# Designing a nanobody against a Gemella thioesterase-like protein

The target is a fluoroacetyl-CoA-specific thioesterase-like domain-containing protein from Gemella, or possibly one domain of it.

Target sequence: MNIEINKEFKQNYLVQDNNTAKFMGSGDLEVLATPSLVAFMENTAKNYLNTFLSDELGSVGSNININHLAPTLVGKEITVQGKITDIIKEKIIIFSLEAFEADKKIGDATHTRVIINNEKFLNKLS

Starting nanobody: QVQLVETGGGLVQPGGSLRLSCTASGFPYKIQQMTWYRQAPGKQRELVAVIDTRGGIPNYTDSVRGRFTISRDNTKNMVYLQMNSLKPEDTAVYYCNVQFFDSWGQGTQVTVSS

Folding the sequences together gives this model.
């Protein structure tokens, strides 16, 4: 793998009704749910890592530690910005992630993904 | 060469429809998220719609929800924006983009006026 440590990447998202705490049942308000922010952050990290992986390889998340710092209304744009901070045994990838609504930081996380062979991973489950 | 080409803009009356197309070519990675942005005169570029491969459920900014539909053809790396019930407020240059790409195509002008 030819991955550059601390190189920044970003991806954008729109908050919709099915991303709210009320919709997901994780809260009572029509604001971005913490689980939905987790999903945006994981999607960004997965997509970035996939740019270095051959088609038979993928990754699975094994940890995410998130701070959800500010609420976001439906219809707002979220930017997830990230970087890879460590690579262990060419298999365990550590990310630092931040999320913004315009210039306002709404969350941050550390996230671990493990590179796997997609077919082999699924075969072990059956 | 890496290229984003937007087509399908034009002049249309309020209540009319247009279908925008975008071809993304020459990218050295599998494109997973494709987007439409627009920029009205004197305004900042805003995100309009997002689609990616993870579930096929697209996202829209509030002002276009129910009127615009984003779709894609993964075999051709094409993304489309079907725009119905157009309003003068939708007048803008429309741009497509893909994940992790920092540059813009020329865009396609949409003008909605009587």
């Amino acid at each position: 793998m030819n991955i550059e440590i601390n190189k920044e990447f970003k991806q954008n998202y729109l908050v919709q009704d099915n991303n709210t705490a009320k919709f997901m049942g994780s809260g009572d308000l029509e604001v971005l749910a913490t689980p939905s922010l987790v999903a945006f952050m994981e999607n960004t990290a997965k997509n970035y890592l996939n740019t270095f992986l051959s088609d038979e390889l993928g990754s699975v998340g094994s940890n995410i530690n998130i701070n959800h710092l500010a609420p976001t209304l439906v219809g707002k744009e979220i930017t997830v910005q990230g970087k890879i901070t460590d690579i262990i045994k060419e298999k365990i990838i550590i990310f630092s992630l931040e999320a913004f609504e315009a210039d306002k930081k709404i969350g941050d996380a550390t996230h671990t993904r493990v590179i796997i062979n997609n077919e082999k991973f699924l075969n072990k489950l059956s | 060469q890496v290229q984003l080409v937007e087509t399908g803009g034009g002049l249309v009356q309020p209540g009319g429809s247009l279908r925008l197309s975008c071809t993304a070519s020459g990218f050295p990675y599998k494109i997973q998220q494709m987007t439409w942005y627009r920029q009205a005169p004197g305004k900042q570029r805003e995100l309009v719609a997002v689609i990616d491969t993870r579930g096929g459920i697209p996202n829209y900014t509030d002002s276009v929800r129910g009127r615009f539909t984003i779709s894609r053809d993964n075999t051709k790396n094409m993304v489309y924006l079907q725009m119905n019930s157009l309003k003068p407020e939708d007048t803008a240059v429309y741009y497509c983009n893909v994940q992790f790409f920092d540059s813009w195509g020329q865009g396609t002008q949409v003008t909605v006026s009587s």

The site spans target strands (F9 to L14, G75, E77), a helical face (N43, T44, N47, Y48, N50, T51) and loops (Q16, L53 to D55). Numbering is sequential along each chain, with no antibody scheme. Every structure and binding effect described here is computed rather than measured.

Initially, the nanobody's CDR1 loop meets the helix and target D55, CDR2 lies by target L14 and Q16, and CDR3 sits where strand and helix meet. Framework residues add further contacts. All substitutions are in the nanobody, and each candidate is built on and compared with the working design, the best so far. Substitutions carry forward only when a candidate replaces it.

1. D52S with N59I leaves predicted affinity about the same, so the starting design stays. In CDR2, S52 gives up a faint contact with target N43. I59 still rests against target Q16 but loses asparagine's hydrogen bond to the target L14 backbone, which suggests that this bond contributes little.

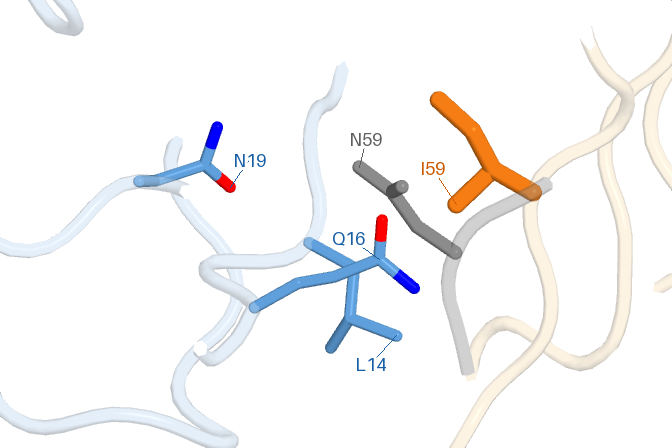
N59I near target L14, Q16 and N19, with the old side chain gray, the new one orange and target residues blue. Throughout, dashed lines are the polar contacts of just the one model drawn; the discussion ignores those that don't recur across predictions.

2. Q32T and P58Y are expected to reduce affinity. Binder Q32 lies against target N47, while P58 only grazes target Q16. Threonine may be too short to replace glutamine on the helix, but the candidate has no reliably modelled position in which to check this.

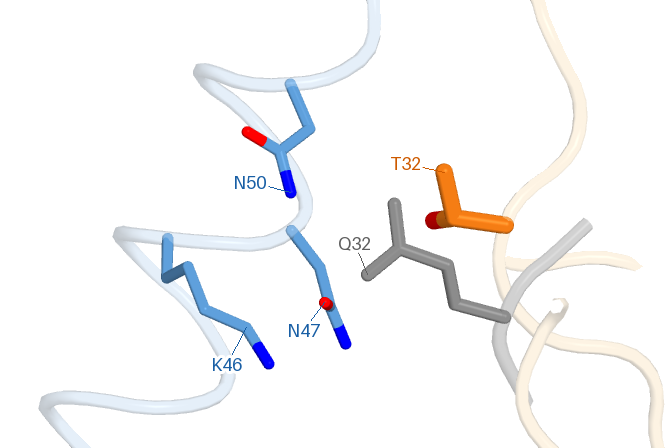
Q32T beside target K46, N47 and N50.

3. With V50L, R54Q, N59Q and Q99L, the candidate scores level with the working design and is not kept. Q59 preserves the hydrogen bond to the target L14 backbone, and L99 in CDR3 reaches target N47 as well as Q11. Framework Y37 loses its hydrogen bond to target N12, so gains and losses may cancel.

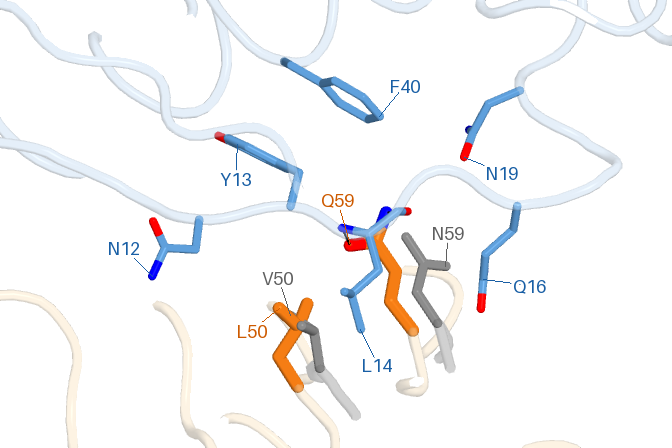
N59Q and V50L with target N12, Y13, L14 and Q16.

4. Predicted affinity is far lower with Y29D, R54D and P58K. Binder Y29 normally leans on target T51, whereas R54 and P58 only brush target K46 and Q16. Trading an aromatic ring for a small charged group could be costly, but the modelled complex is too uncertain to separate the effects.

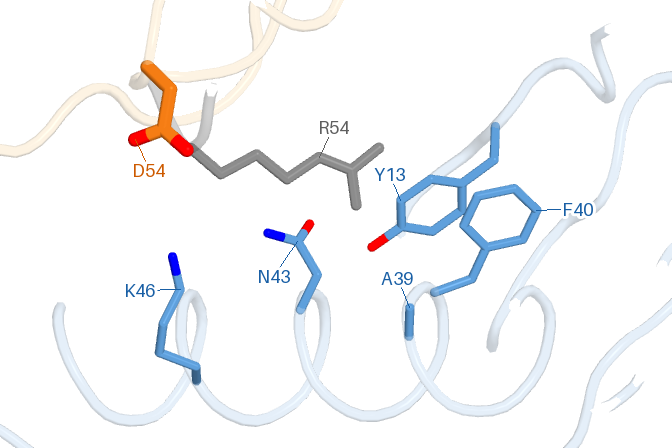
R54D, laid onto the earlier design's pose, near target F40, N43 and K46.

5. The combination of V50I, N59D and F100H scores below the working design. Binder F100 nestles among target F9, K10, Q11, N47, Y48 and T51, and the smaller, more polar histidine keeps only F9 and Y48. That lost packing is a plausible cause, although D59 also trades a hydrogen bond to the target L14 backbone for one to Q16.

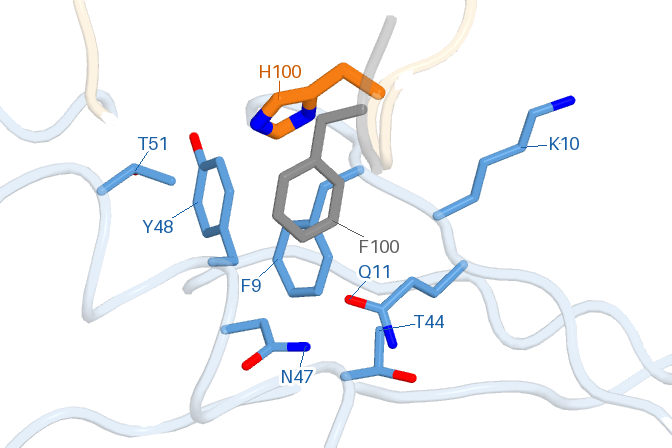
F100H among target F9, K10, Q11, N47, Y48 and T51.

6. P58T, Q99E and F100Y are expected to reduce affinity sharply. No dependable binding position emerges. Glutamate introduces a charge where Q99 touched target Q11, and tyrosine adds a hydroxyl to the ring between strand and helix. Either group might be costly to remove from water.

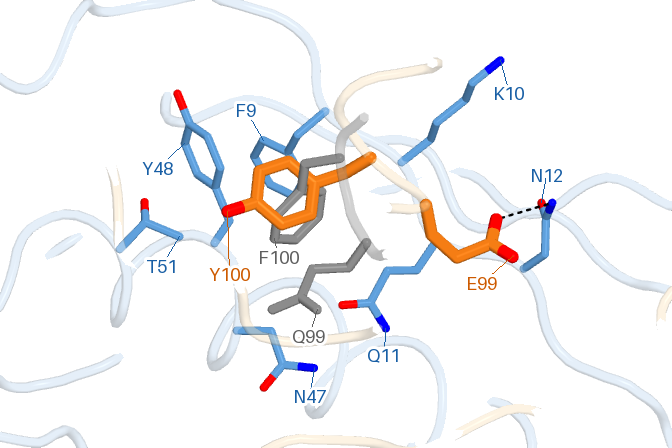
F100Y and Q99E with target F9, Q11, N47 and Y48.

7. D52E, R54K, I57Y and F101N are expected to enhance affinity, and this becomes the working design. Where D52 hardly reached target N43, the longer E52 forms a hydrogen bond. Neither K54 nor N101 holds a steady contact, and Y57 only skims target N18. Glutamate's reach is the most visible explanation, though it is not tested alone.

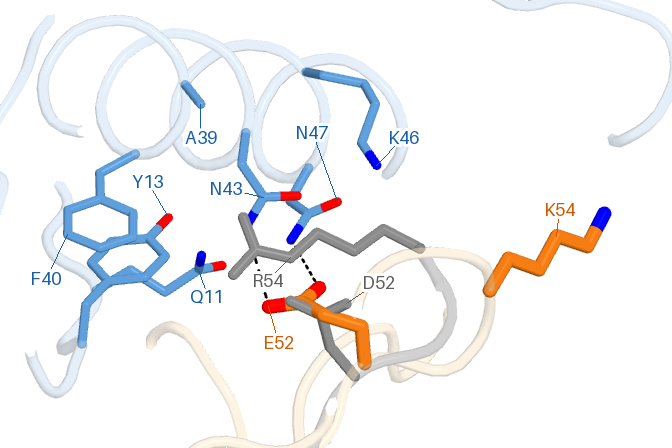
D52E and R54K near target N43, K46 and N47.

8. Predicted affinity is higher with P58I and Q99A, and both carry forward. I58 makes no lasting contact, while the small A99 still touches target Q11. Elsewhere, binder K30 gains a hydrogen bond to the target L53 backbone and E52 a salt bridge to target K46, although Q32 loses a bond to the target N47 backbone. The substitutions may help neighbouring loops settle.

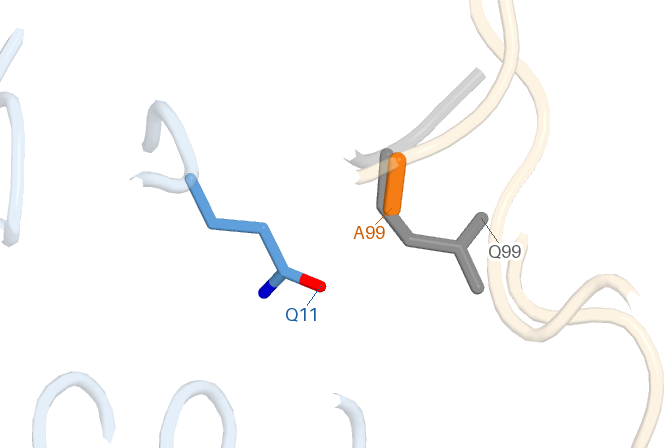
Q99A beside target Q11.

9. A candidate carrying Y29R, Q32K, E52G and F100I scores far below the working design and cannot be placed with confidence. It replaces the side chains that hydrogen-bond to target N50 (binder Q32) and to target N43 and N47 (binder E52), along with both rings resting on target T51. Any of these losses could matter.

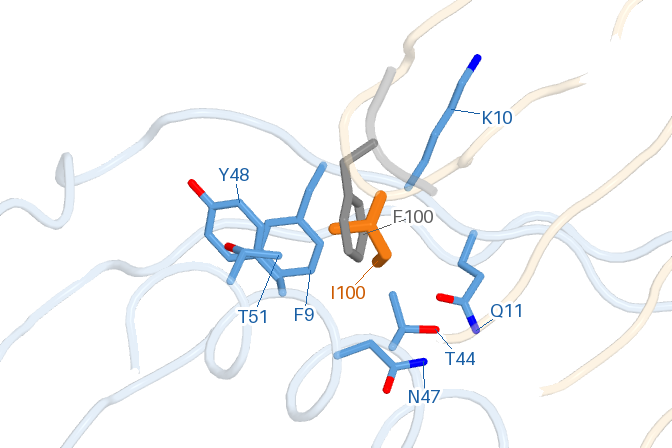
F100I among target F9, Q11, N47, Y48 and T51.

10. K30Y and E52Y give much lower predicted affinity. Binder K30 had paired with target D55, and binder E52 with target K46. Neutral tyrosine can form neither salt bridge, a reasonable explanation, although the new arrangement is too uncertain to inspect.

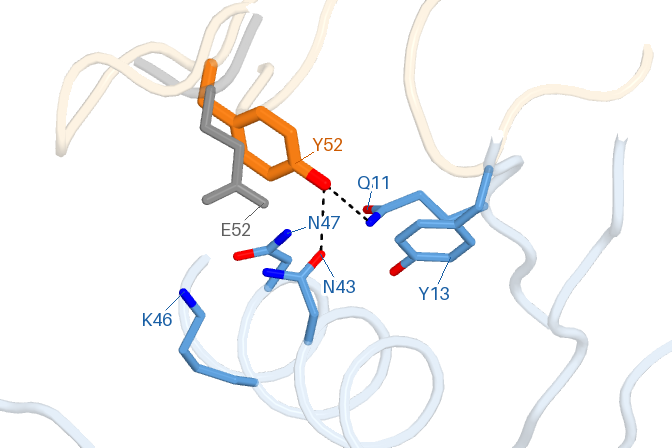
E52Y near target N43, K46 and N47.

11. Together, Y29I, Q32T and Q33S are expected to reduce affinity greatly. The original CDR1 side chains cover target T51, N47, N50 and Q11. Smaller replacements may fall short of that surface, but there is no trustworthy pose to confirm it.

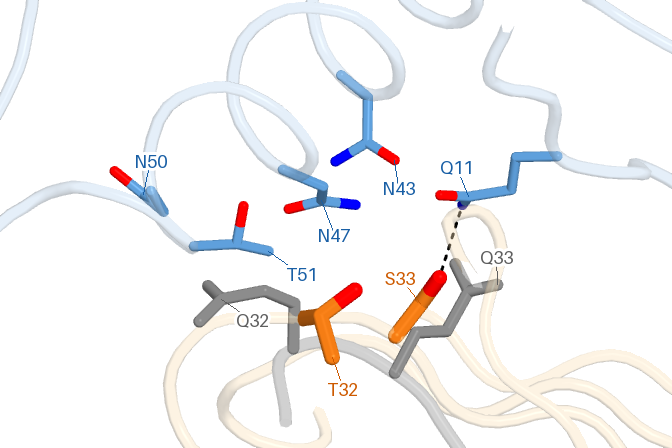
Q32T and Q33S with target Q11, N47, N50 and T51.

12. With Q33E, Y57V, N59R and F100I, predicted affinity is far lower. The nanobody shifts, I100 retains only target Y48, and R59 lets go of target L14 and Q16. New hydrogen bonds from E33 to target Q11 and N47, plus a salt bridge from framework R45 to target E77, apparently cannot compensate.

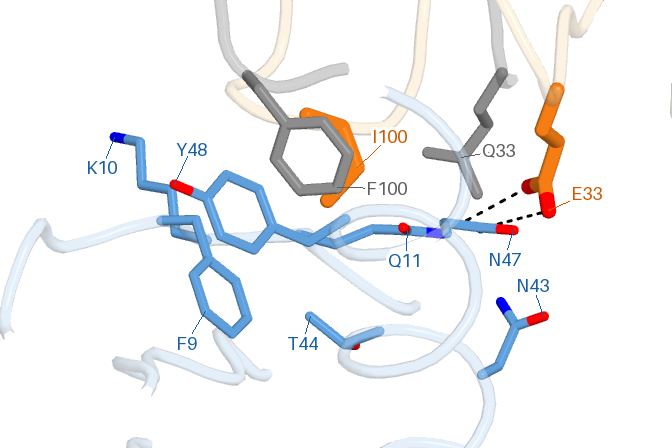
F100I and Q33E near target F9, Q11, N47 and Y48.

13. The pair Q32S and E52L scores far below the working design. S32 still touches target N47 but loses the hydrogen bond to N50. Leucine cannot reproduce glutamate's polar links to target N43, K46 and N47. This amide-rich helix seems to favor polar partners long enough to reach it.

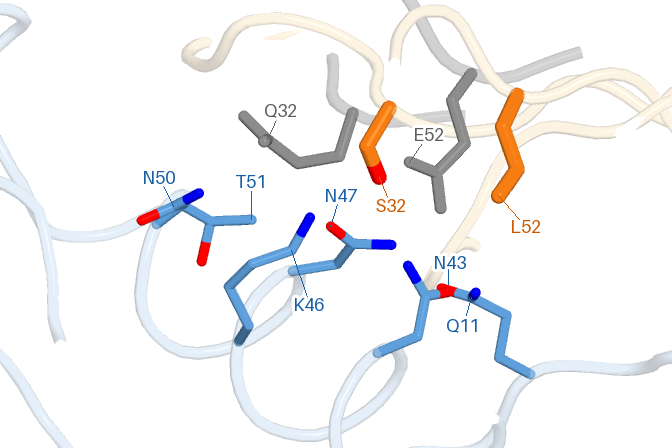
Q32S and E52L beside target N43, K46, N47 and N50.

14. The set T53V, G55S and Y57I scores above the working design and replaces it, returning position 57 to isoleucine. None of the new CDR2 side chains touches the target consistently. Framework T61 gains packing against target L14, while E52 loses its salt bridge to target K46. These contacts do not clearly explain the gain.

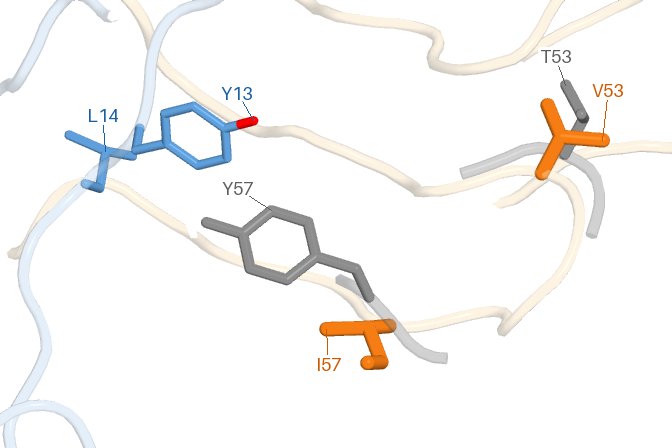
Y57I and T53V with target Y13 and L14.

15. K30V, Q33Y, E52L and K54Y are expected to reduce affinity substantially, and the binding position becomes uncertain. Valine and leucine cannot supply K30's salt bridge to target D55 or E52's hydrogen bonds to target N43 and N47. A bulky Y33 might also crowd target Q11.

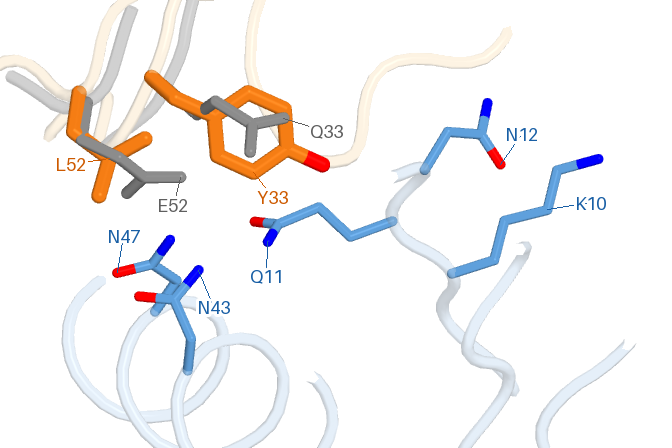
Q33Y and E52L, laid onto the earlier design's pose, near target Q11, N43 and N47.

16. Predicted affinity is much lower after Q33V, I58V, N59D and F100Q. V33 and D59 keep their target partners, Q11 and Q16, but Q100 merely brushes the patch that phenylalanine filled. Binder Q32 and E52 also lose hydrogen bonds to the helix. New salt bridges, from binder E52 and D102 to target K46 and K10 respectively, appear to be a poor exchange.

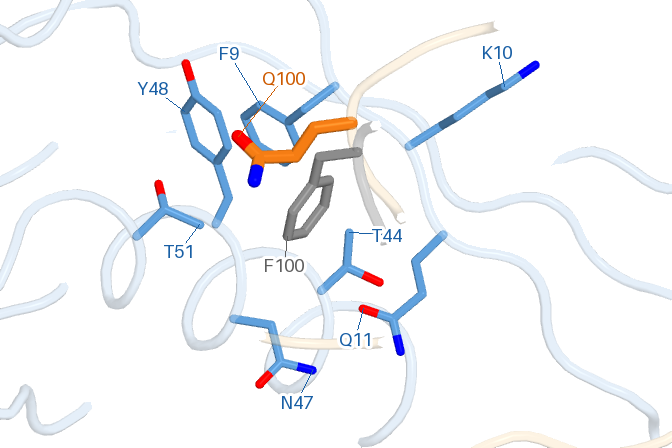
F100Q among target F9, K10, Y48 and T51.

17. Q33R, E52D and I58R make little difference to predicted affinity and are not adopted. R33 adds packing against target Y13 and a hydrogen bond to the N12 backbone. D52 loses the bond to target N47 but keeps N43 and pairs with K46. In this setting, either acid seems workable at position 52.

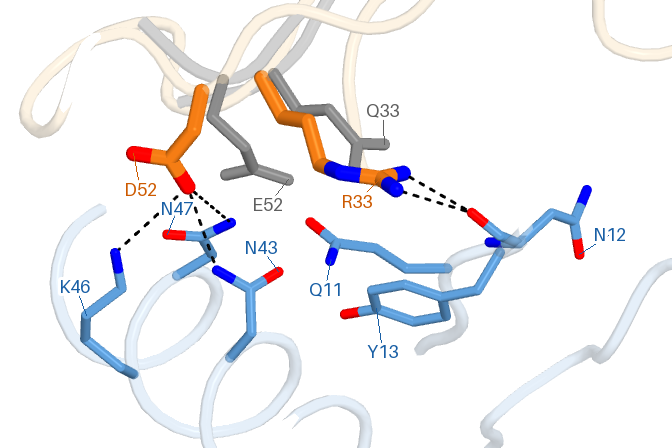
Q33R and E52D with target N12, Y13, N43 and K46.

18. With I58E and F100H, the candidate scores far below the working design. E58 stays clear of the target. Histidine hydrogen-bonds to the backbone of target K10 and Y48, yet its packing again shrinks to F9 and Y48, and binder N59 loses packing against target Q16. Broad nonpolar contact at position 100 may be worth more than added hydrogen bonds.

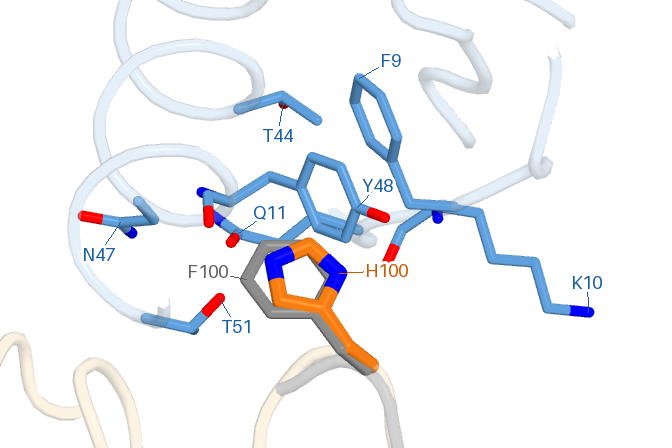
F100H beside target F9, K10, Q11 and Y48.

19. K30N, I58L and F100Y are expected to reduce affinity steeply. Y100 keeps phenylalanine's packing and adds hydrogen bonds to target Q11 and the backbone of T44 and Y48, so its contacts alone do not explain the drop. N30 hydrogen-bonds to target D55 but loses the salt bridge and the bond to target L53. That loss, the cost of burying a hydroxyl, or both could be responsible.

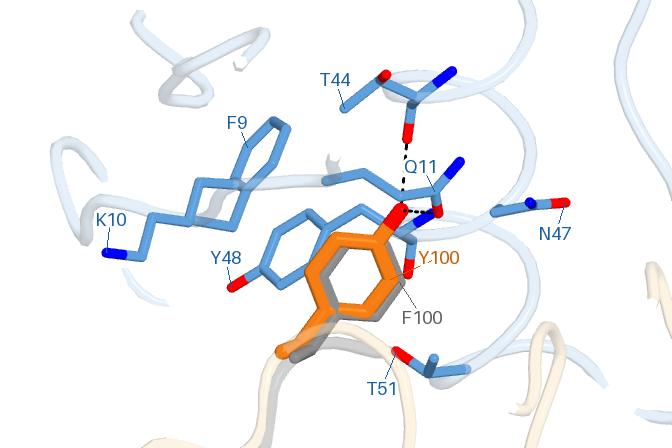
F100Y among target F9, Q11, T44 and Y48.

The best design overall is candidate 14, which has a confidently modelled interface and far higher predicted affinity than the start. It carries D52E, T53V, R54K, G55S, P58I, Q99A and F101N.

Final nanobody: QVQLVETGGGLVQPGGSLRLSCTASGFPYKIQQMTWYRQAPGKQRELVAVIEVKSGIINYTDSVRGRFTISRDNTKNMVYLQMNSLKPEDTAVYYCNVAFNDSWGQGTQVTVSS

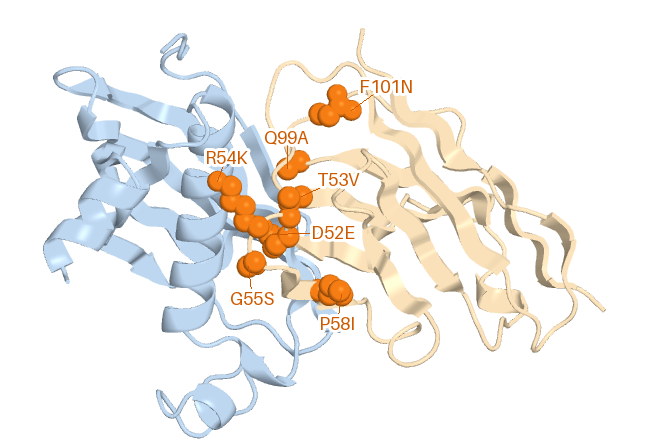
The final complex, with the target pale blue, the nanobody pale orange and side chains that differ from the start as orange spheres.

For this target, the predictions favor phenylalanine at binder position 100, bridging the target's F9 to Q11 strand and helical N47, Y48 and T51, with a small alanine beside it at 99. Along the helix they favor an acid at binder 52 facing target N43, glutamine at 32 reaching target N47 and N50, and tyrosine at 29 against target T51. Lysine at binder 30 complements target D55. Binder Q33, Y37, L47, N59, Y60, T61 and R65 cover the strands and target Q16, with some latitude at 33 and 59. Positions with little direct contact, especially in CDR2, are worth varying, since every improved candidate changes some.

The predictions disfavor replacing binder F100 or Y29, shortening Q32, or removing the charge at 30 or 52, though all of these changes come bundled with others. Extra hydrogen bonds and salt bridges do not rescue predicted affinity in candidates that give up the phenylalanine.